Reading Side-Chain Swaps in a Nanobody Against a DUF3127 Protein

The target is a DUF3127 domain-containing protein from Bacteroidota: MDIAGKIIQILPEVGGQSAKGPWKKQEFIIETQEQFPKKVCLSNWNDKVVLTQAMIGSDVQASINLESREYNGRWYTEIRVWKMESMASGSSSSQQMPPPPTDIPPLSEETDLDDMPF

The starting binder is a nanobody of 123 residues: QVQLQESGGGLVQAGGSLRLSCTASGRTSILFGMGWFRQAPGKDREFVAAIVWRDGGTDNAGSVKGRFTISRDNAKNTVYLQMNSLKPEDTAVYYCAAPLSIGIRDEDEYLYWGQGTQVTVSS

Modelled complex:
Amino acid sequence: MDIAGKIIQILPEVGGQSAKGPWKKQEFIIETQEQFPKKVCLSNWNDKVVLTQAMIGSDVQASINLESREYNGRWYTEIRVWKMESMASGSSSSQQMPPPPTDIPPLSEETDLDDMPF
Amino acid sequence: QVQLQESGGGLVQAGGSLRLSCTASGRTSILFGMGWFRQAPGKDREFVAAIVWRDGGTDNAGSVKGRFTISRDNAKNTVYLQMNSLKPEDTAVYYCAAPLSIGIRDEDEYLYWGQGTQVTVSS
Repeated sequence: MDIAGKIIQILPEVGGQSAKGPWKKQEFIIETQEQFPKKVCLSNWNDKVVLTQAMIGSDVQASINLESREYNGRWYTEIRVWKMESMASGSSSSQQMPPPPTDIPPLSEETDLDDMPF
Repeated sequence: QVQLQESGGGLVQAGGSLRLSCTASGRTSILFGMGWFRQAPGKDREFVAAIVWRDGGTDNAGSVKGRFTISRDNAKNTVYLQMNSLKPEDTAVYYCAAPLSIGIRDEDEYLYWGQGTQVTVSS
């Protein structure tokens, strides 16, 4: 599943040692490029993707895993990034989106939402 | 960056009660929750109970459901495990632990651990 947006904040990294070795976690915020932009907090575990302060302001496409767990009638969702690309490389063409030639674009809602097991 | 300290263990007779406490210090705002695991002599460590820090969602292992209750005091960065109707099979070292993610049953998600406190239930 993919999400696109602009990196607007990179939060402080946390880390430590566990029985399985060293670990790191760093959260970052992307802002979607919708009519009413939304902020999404993504988790980067163990430097799965590169995050640097110089990336603030960059447009990216992040590949994410979504998982939710329920405890006492409340649902909790986590969003983990496992791949991230600059939009300037592959998705720059979305800023030059093909004029809607004939496809009603089966954009993110049809391909992203109905098949993620977590 | 986070430290956990258990207290409240000890010796108790079967049918009795104990209350364990775990206090978190350091950058506790990063924690998703806190939970308890236990390890009996010669056995693998097992999940006992956990609570979500922000709003109190709980999960209990089936073996302790109805006997153990987990609760929290966010002002003191403390969770409690009230253990009632104790049995000799509850004898174990009890560990407080804290996850940074939503999988509060999954031991591998717990990245901060206390030193453990002994609970001994005599027959």

The site lies mostly on the target's strands, where the aromatic residues Trp23, Trp45, Tyr71 and Tyr76 sit among charged ones such as Lys25, Glu67, Arg69, Arg74 and Arg80, with Lys20 and Asn72 in loops. The nanobody meets it with all three binding loops, CDR1, CDR2 and CDR3. Numbering runs sequentially along each chain and follows no antibody scheme.

All structures and binding outcomes here are computed predictions, not measurements. Each design is made from the current lead, initially the starting binder, and compared with it. Swaps always refer to binder residues.

Problem: Should I102A/G103S, in CDR3, go into an affinity-maturation round?

Solution: No; it is predicted to undermine binding severely. The binder's Ile102 lies against the target's Glu67, Ser68, Arg69, Tyr76, Thr77 and Glu78 and makes a backbone hydrogen bond to Tyr71. Alanine keeps only the Tyr76 contact, while Ser103, like the glycine before it, just grazes the target. The binder shifts, and its Val52 and Asp55 lose hold of target Tyr76. The shortened side chain is the likely cause, though the swaps come together.

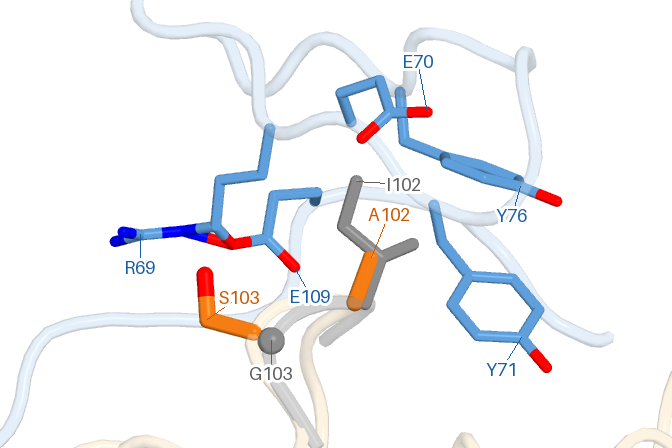
I102A/G103S near target Arg69, Tyr71 and Tyr76, with the old binder laid onto the new pose; old side chains are gray, new ones orange and target residues blue. Here and below, any dashes link polar atoms that lie close in one sampled model; some don't hold up in repeat predictions, and the text doesn't count them.

Problem: After I102V, does the binder attach to the target better than before?

Solution: No, it is predicted to attach less well. Valine keeps the backbone bond to target Tyr71 and still meets Arg69, Tyr76 and Glu78, but no longer reaches Glu67, Ser68 or Thr77. It is just one carbon smaller than isoleucine, which suggests that this spot needs filling closely.

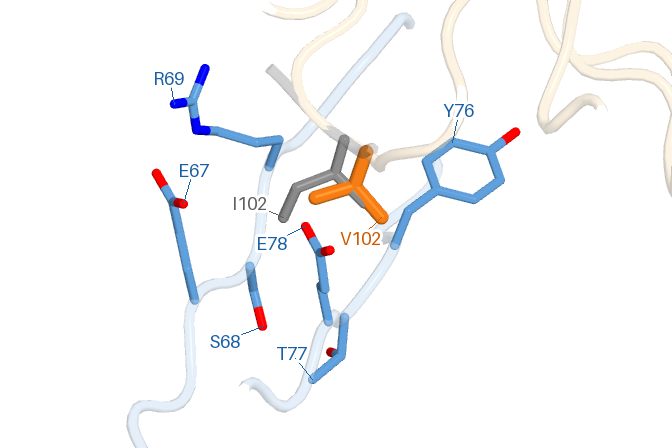
I102V with target Glu67, Ser68, Arg69, Tyr76, Thr77 and Glu78.

Problem: Does binding get worse or better with T58P/I102D/D108S?

Solution: Much worse, by prediction. No reliable bound arrangement emerges, so new contacts cannot be read. In the current lead, Thr58 of CDR2 brushes target Tyr71 and Asn72, and Asp108 of CDR3 forms a salt bridge with target Lys20, which serine cannot do. Putting a charge in place of the closely fitted Ile102 is plausibly costly, but any of the swaps could contribute.

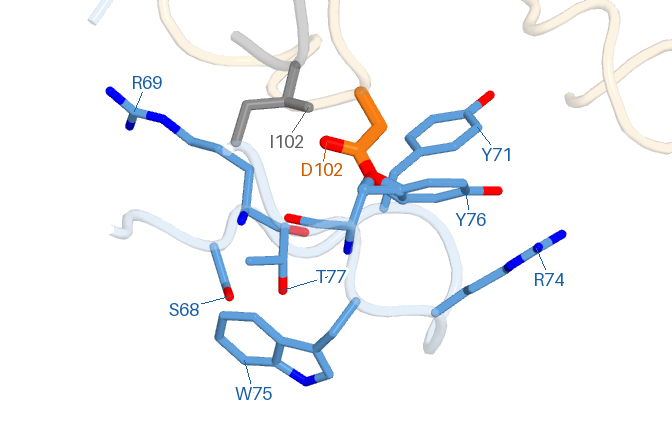
I102D with target Ser68, Arg69, Tyr71, Tyr76 and Thr77.

Problem: Does D55Y, in CDR2, damage binding?

Solution: It doesn't; predicted binding is about level, and the current lead stays. The binder's Asp55 forms a salt bridge with target Arg74 and a hydrogen bond with Tyr76. Tyrosine gives up both and rests against Arg74. As the binder shifts, its Arg54 and Gly57 gain backbone hydrogen bonds to target Tyr76. These may offset the losses, which include the bridge from binder Asp106 to target Arg69.

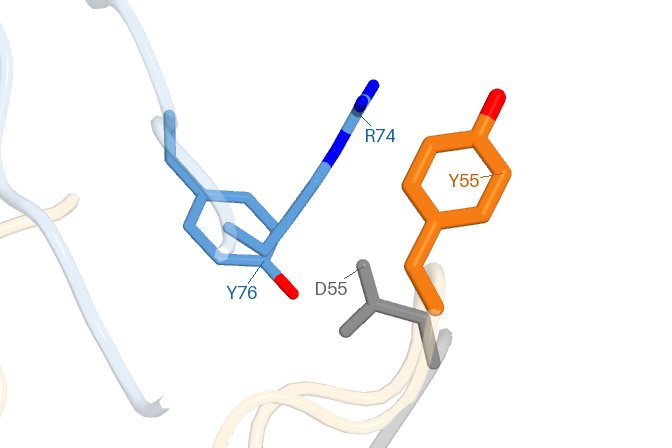
D55Y beside target Arg74 and Tyr76.

Problem: Is I30T/I104F predicted to be the better binder?

Solution: No, it is predicted to be far worse. In CDR1, Thr30 still touches target Val14, and in CDR3, Phe104 keeps isoleucine's contact and backbone bond with target Tyr71. Binder Asp106 loses its bridge, but that also happens harmlessly with D55Y. The contacts do not explain so large a drop.

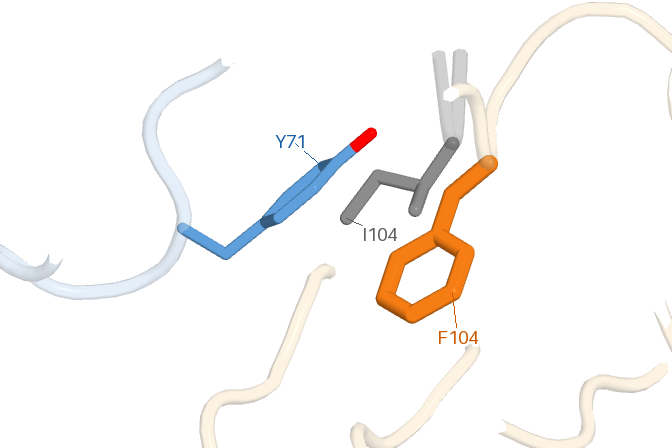
I104F beside target Tyr71.

Problem: Is G57A, in CDR2, a stronger binder?

Solution: Yes, it is predicted to be stronger, and it becomes the current lead. The binder's Gly57 only skims target Tyr76, whereas alanine, in a shifted pose, sets its methyl group against target Tyr71. A small nonpolar group probably suits that aromatic ring, and alanine may also steady the loop.

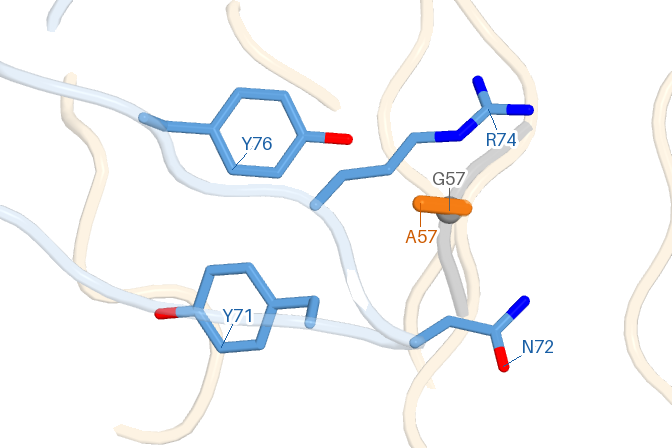
G57A near target Tyr71, Asn72, Arg74 and Tyr76, with the old binder laid onto the new pose.

Problem: Should G103R go into an affinity-maturation round?

Solution: It is optional; predicted binding is essentially unaffected, and the swap is not kept here. Where glycine hardly meets the target, arginine forms a salt bridge with target Glu67, and binder Ile102 gains a backbone bond to target Glu78. However, the new charge sits near the target's positive Arg69 and Arg80, and the binder shifts and loses its Asp106 bridge. Gains and costs appear to cancel.

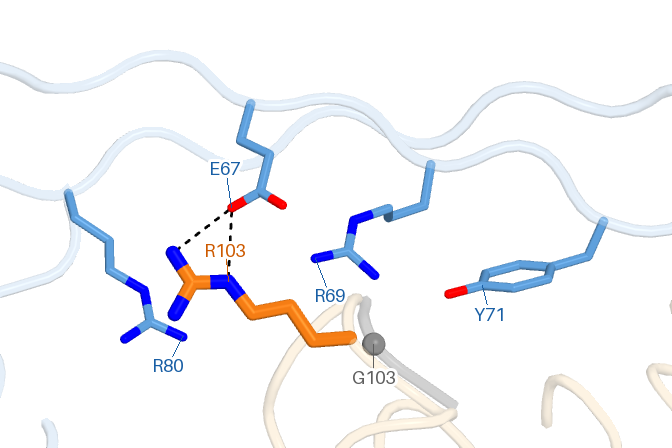
G103R among target Glu67, Arg69, Tyr71 and Arg80.

Problem: After F32K/V52I, does the binder attach better than before?

Solution: No, it is expected to attach far less well. The binder's Phe32 in CDR1 and Val52 in CDR2 both lean on target Tyr76. Ile52 still does, but Lys32 leaves the ring and, with the pose shifted, pairs with target Glu27 close to the like charge of Lys25. That bridge may be a poor exchange for an aromatic contact, although neither swap is tested alone.

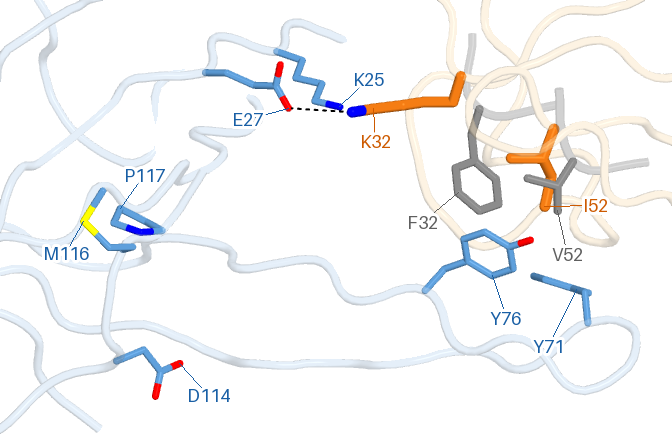
F32K/V52I with target Lys25, Glu27, Tyr71 and Tyr76.

Problem: Does binding get worse or better with R105M/D108R, in CDR3?

Solution: Worse, according to the prediction. Binder position 105 makes only a glancing contact with target Tyr71, before and after. Arg108 still touches target Lys20 but cannot form aspartate's salt bridge, and the binder's Asp106 bridge also goes. Reversing the charge beside a lysine is the likelier culprit.

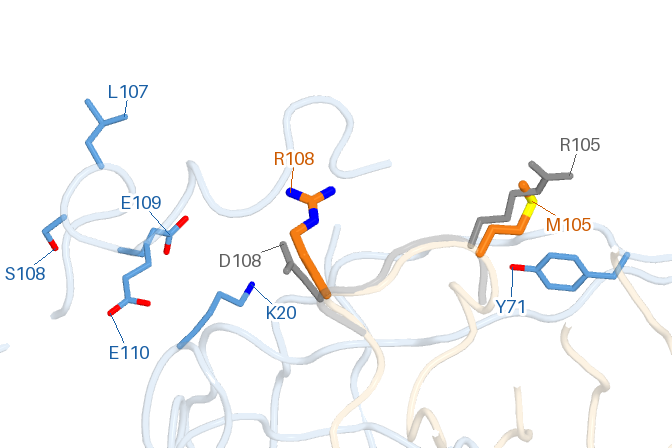
R105M/D108R with target Lys20 and Tyr71.

Problem: Does P99L/G103R, in CDR3, damage binding?

Solution: It doesn't; predicted binding improves, and this design becomes the current lead. Arg103 again bridges to target Glu67 despite the positive charges nearby, and now also lies along Arg69. The backbone bond from binder Ile102 to target Glu78 returns, and this time the Asp106 bridge is not lost. Since G103R alone is neutral, P99L makes the difference in this pairing. Neither proline nor leucine has a lasting target contact there, so the effect may come through loop shape.

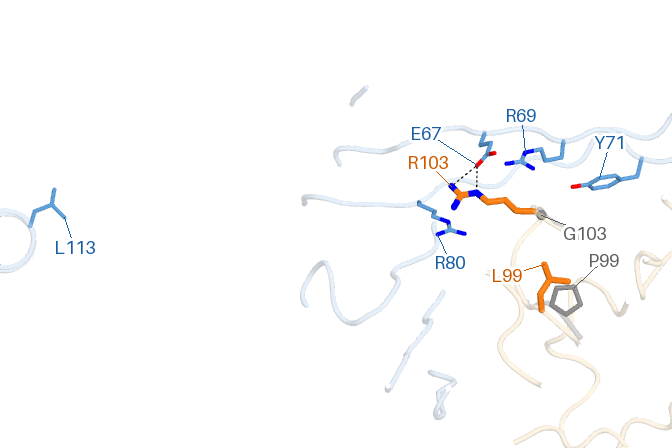
P99L/G103R with target Glu67, Arg69, Tyr71 and Arg80.

Problem: Is A57F/S101T/Y112K predicted to be the better binder?

Solution: No, it is predicted to be much worse. Phe57 spreads across target Tyr71, Asn72, Arg74 and Tyr76, but binder Thr58 loses its hydrogen bonds to target Asn72 and binder Asp59 leaves target Tyr71. In CDR3, Thr101 firms up a faint contact with target Trp45, while Lys112 abandons tyrosine's contact with target Trp23. Crowding in CDR2 and the lost aromatic pairing may both contribute.

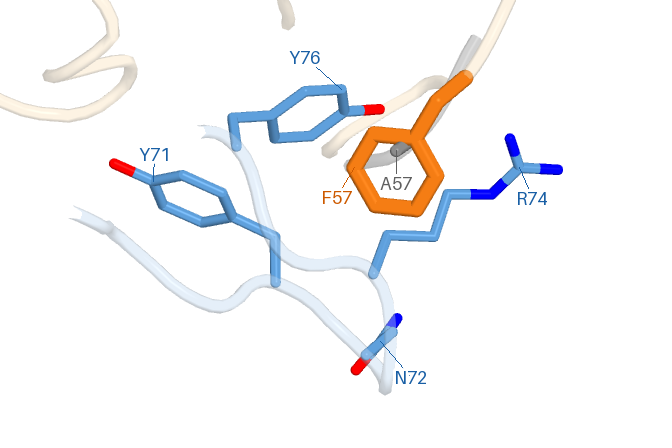
A57F against target Tyr71, Asn72, Arg74 and Tyr76.

Problem: Is A57P a stronger binder?

Solution: No, it is predicted to be weaker. Proline keeps alanine's contact with target Tyr71 and adds Arg74, yet binder Thr58 loses a hydrogen bond to target Asn72 and binder Asp59 again leaves target Tyr71. Phenylalanine brings similar losses, suggesting that a bulky or rigid residue here displaces its neighbours.

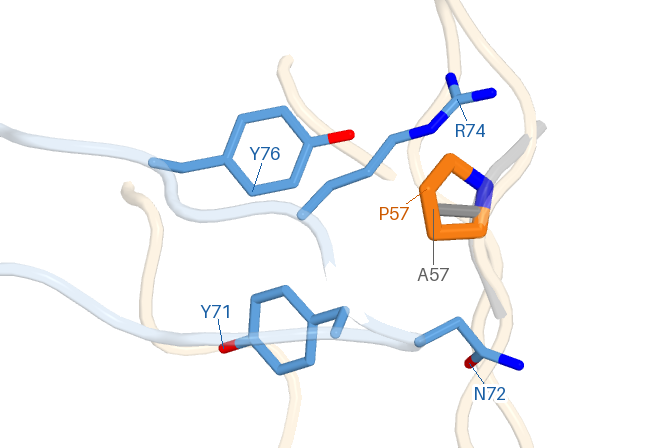
A57P against target Tyr71, Asn72, Arg74 and Tyr76.

Problem: Should F32D/D55S/R103H go into an affinity-maturation round?

Solution: No; it is predicted to weaken binding greatly, and no dependable complex is modelled. The swaps remove the ring that meets target Tyr76, the acid that pairs with target Arg74 and the arginine that pairs with target Glu67. Losing them together may be too much, but their shares cannot be separated.

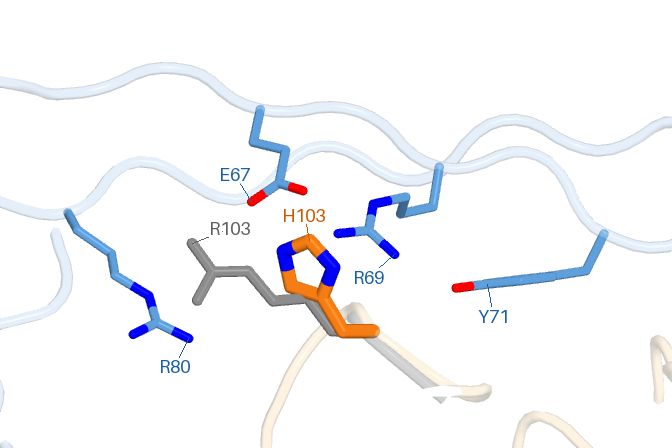
R103H near target Glu67, Arg69, Tyr71 and Arg80, with the variant laid onto the earlier design's pose.

Problem: After G56R/I104L/L111H, does the binder attach better than before?

Solution: Yes, it is predicted to attach better, and it becomes the current lead. Position 56 in CDR2 makes no persistent target contact either way. In CDR3, Leu104 preserves the contact and backbone bond with target Tyr71, and His111, like leucine, sits against target Trp23 and Trp45. Binder Ser101 also settles onto target Trp45. Histidine's flat ring may suit the tryptophans, but such similar contacts do not show which swap helps.

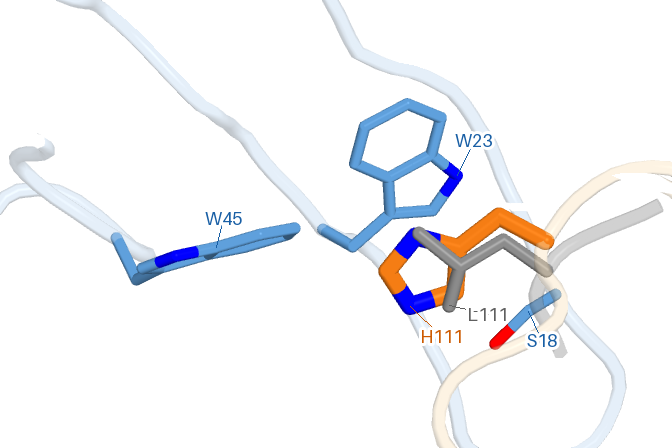
L111H with target Ser18, Trp23 and Trp45.

Problem: Does binding get worse or better with F32M/V52T?

Solution: Worse, the prediction says. Thr52 keeps valine's contact with target Tyr76, but Met32 loses phenylalanine's and only brushes target Lys25. Binder Ala57 gains a contact with target Tyr76, while binder Leu100 and Ser101 loosen from target Lys25 and Trp45, respectively. Every design replacing Phe32 fares worse, hinting that its ring matters, though other swaps always accompany it.

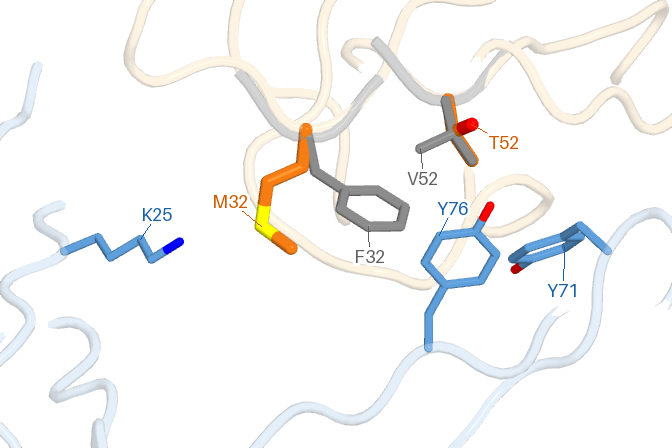
F32M/V52T with target Lys25, Tyr71 and Tyr76.

Problem: Does V52F/E109Y damage binding?

Solution: It does; predicted binding suffers heavily. Phe52 reaches target Tyr71 as well as Tyr76, but binder Ala57 loses Tyr71 and binder Thr58 loses a hydrogen bond to target Asn72. In CDR3, Tyr109 forfeits glutamate's salt bridge with target Arg80 and finds no stable partner. Crowding and the lost charge pair are both plausible causes.

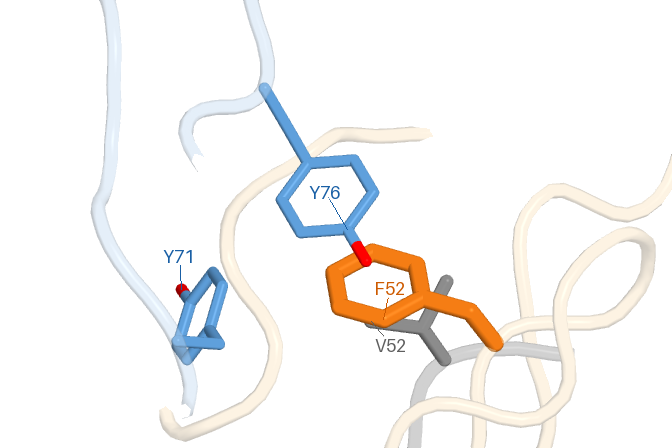
V52F beside target Tyr71 and Tyr76.

The best design overall carries G56R/G57A/P99L/G103R/I104L/L111H. Its modelled interface is confident, and it is predicted to bind far better than the starting nanobody.

Its sequence is: QVQLQESGGGLVQAGGSLRLSCTASGRTSILFGMGWFRQAPGKDREFVAAIVWRDRATDNAGSVKGRFTISRDNAKNTVYLQMNSLKPEDTAVYYCAALLSIRLRDEDEYHYWGQGTQVTVSS

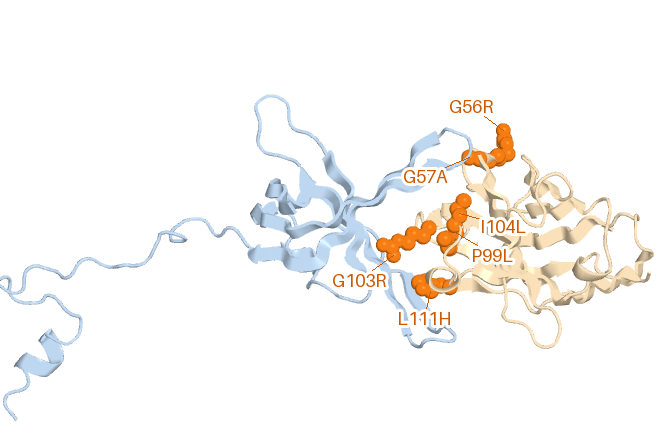
The whole final complex, with the target pale blue, the binder pale orange and side chains that differ from the start as orange spheres.

For this target, the predictions favor isoleucine at binder position 102, filling the space by target Arg69, Tyr76 and Glu78, and a small alanine at 57 against target Tyr71. Single swaps support both choices. Arg103, facing target Glu67, is favored when Leu99 accompanies it.

With less certainty, they favor nonpolar and aromatic cover for the target's rings: binder Phe32 and Val52 on Tyr76, Leu104 on Tyr71, and Leu100, His111 and Tyr112 around Trp23. They also favor keeping acids at binder positions 108 and 109, opposite target Lys20 and Arg80, whereas Asp55 can give way to tyrosine at little predicted cost.

The changes to avoid, on these predictions, are a smaller or charged residue at binder position 102, proline at 57 and, judging from combined swaps, large rings at 52, 57 or 104 or the loss of Phe32. Extra contacts at one position seem to be worth little if its neighbours lose theirs.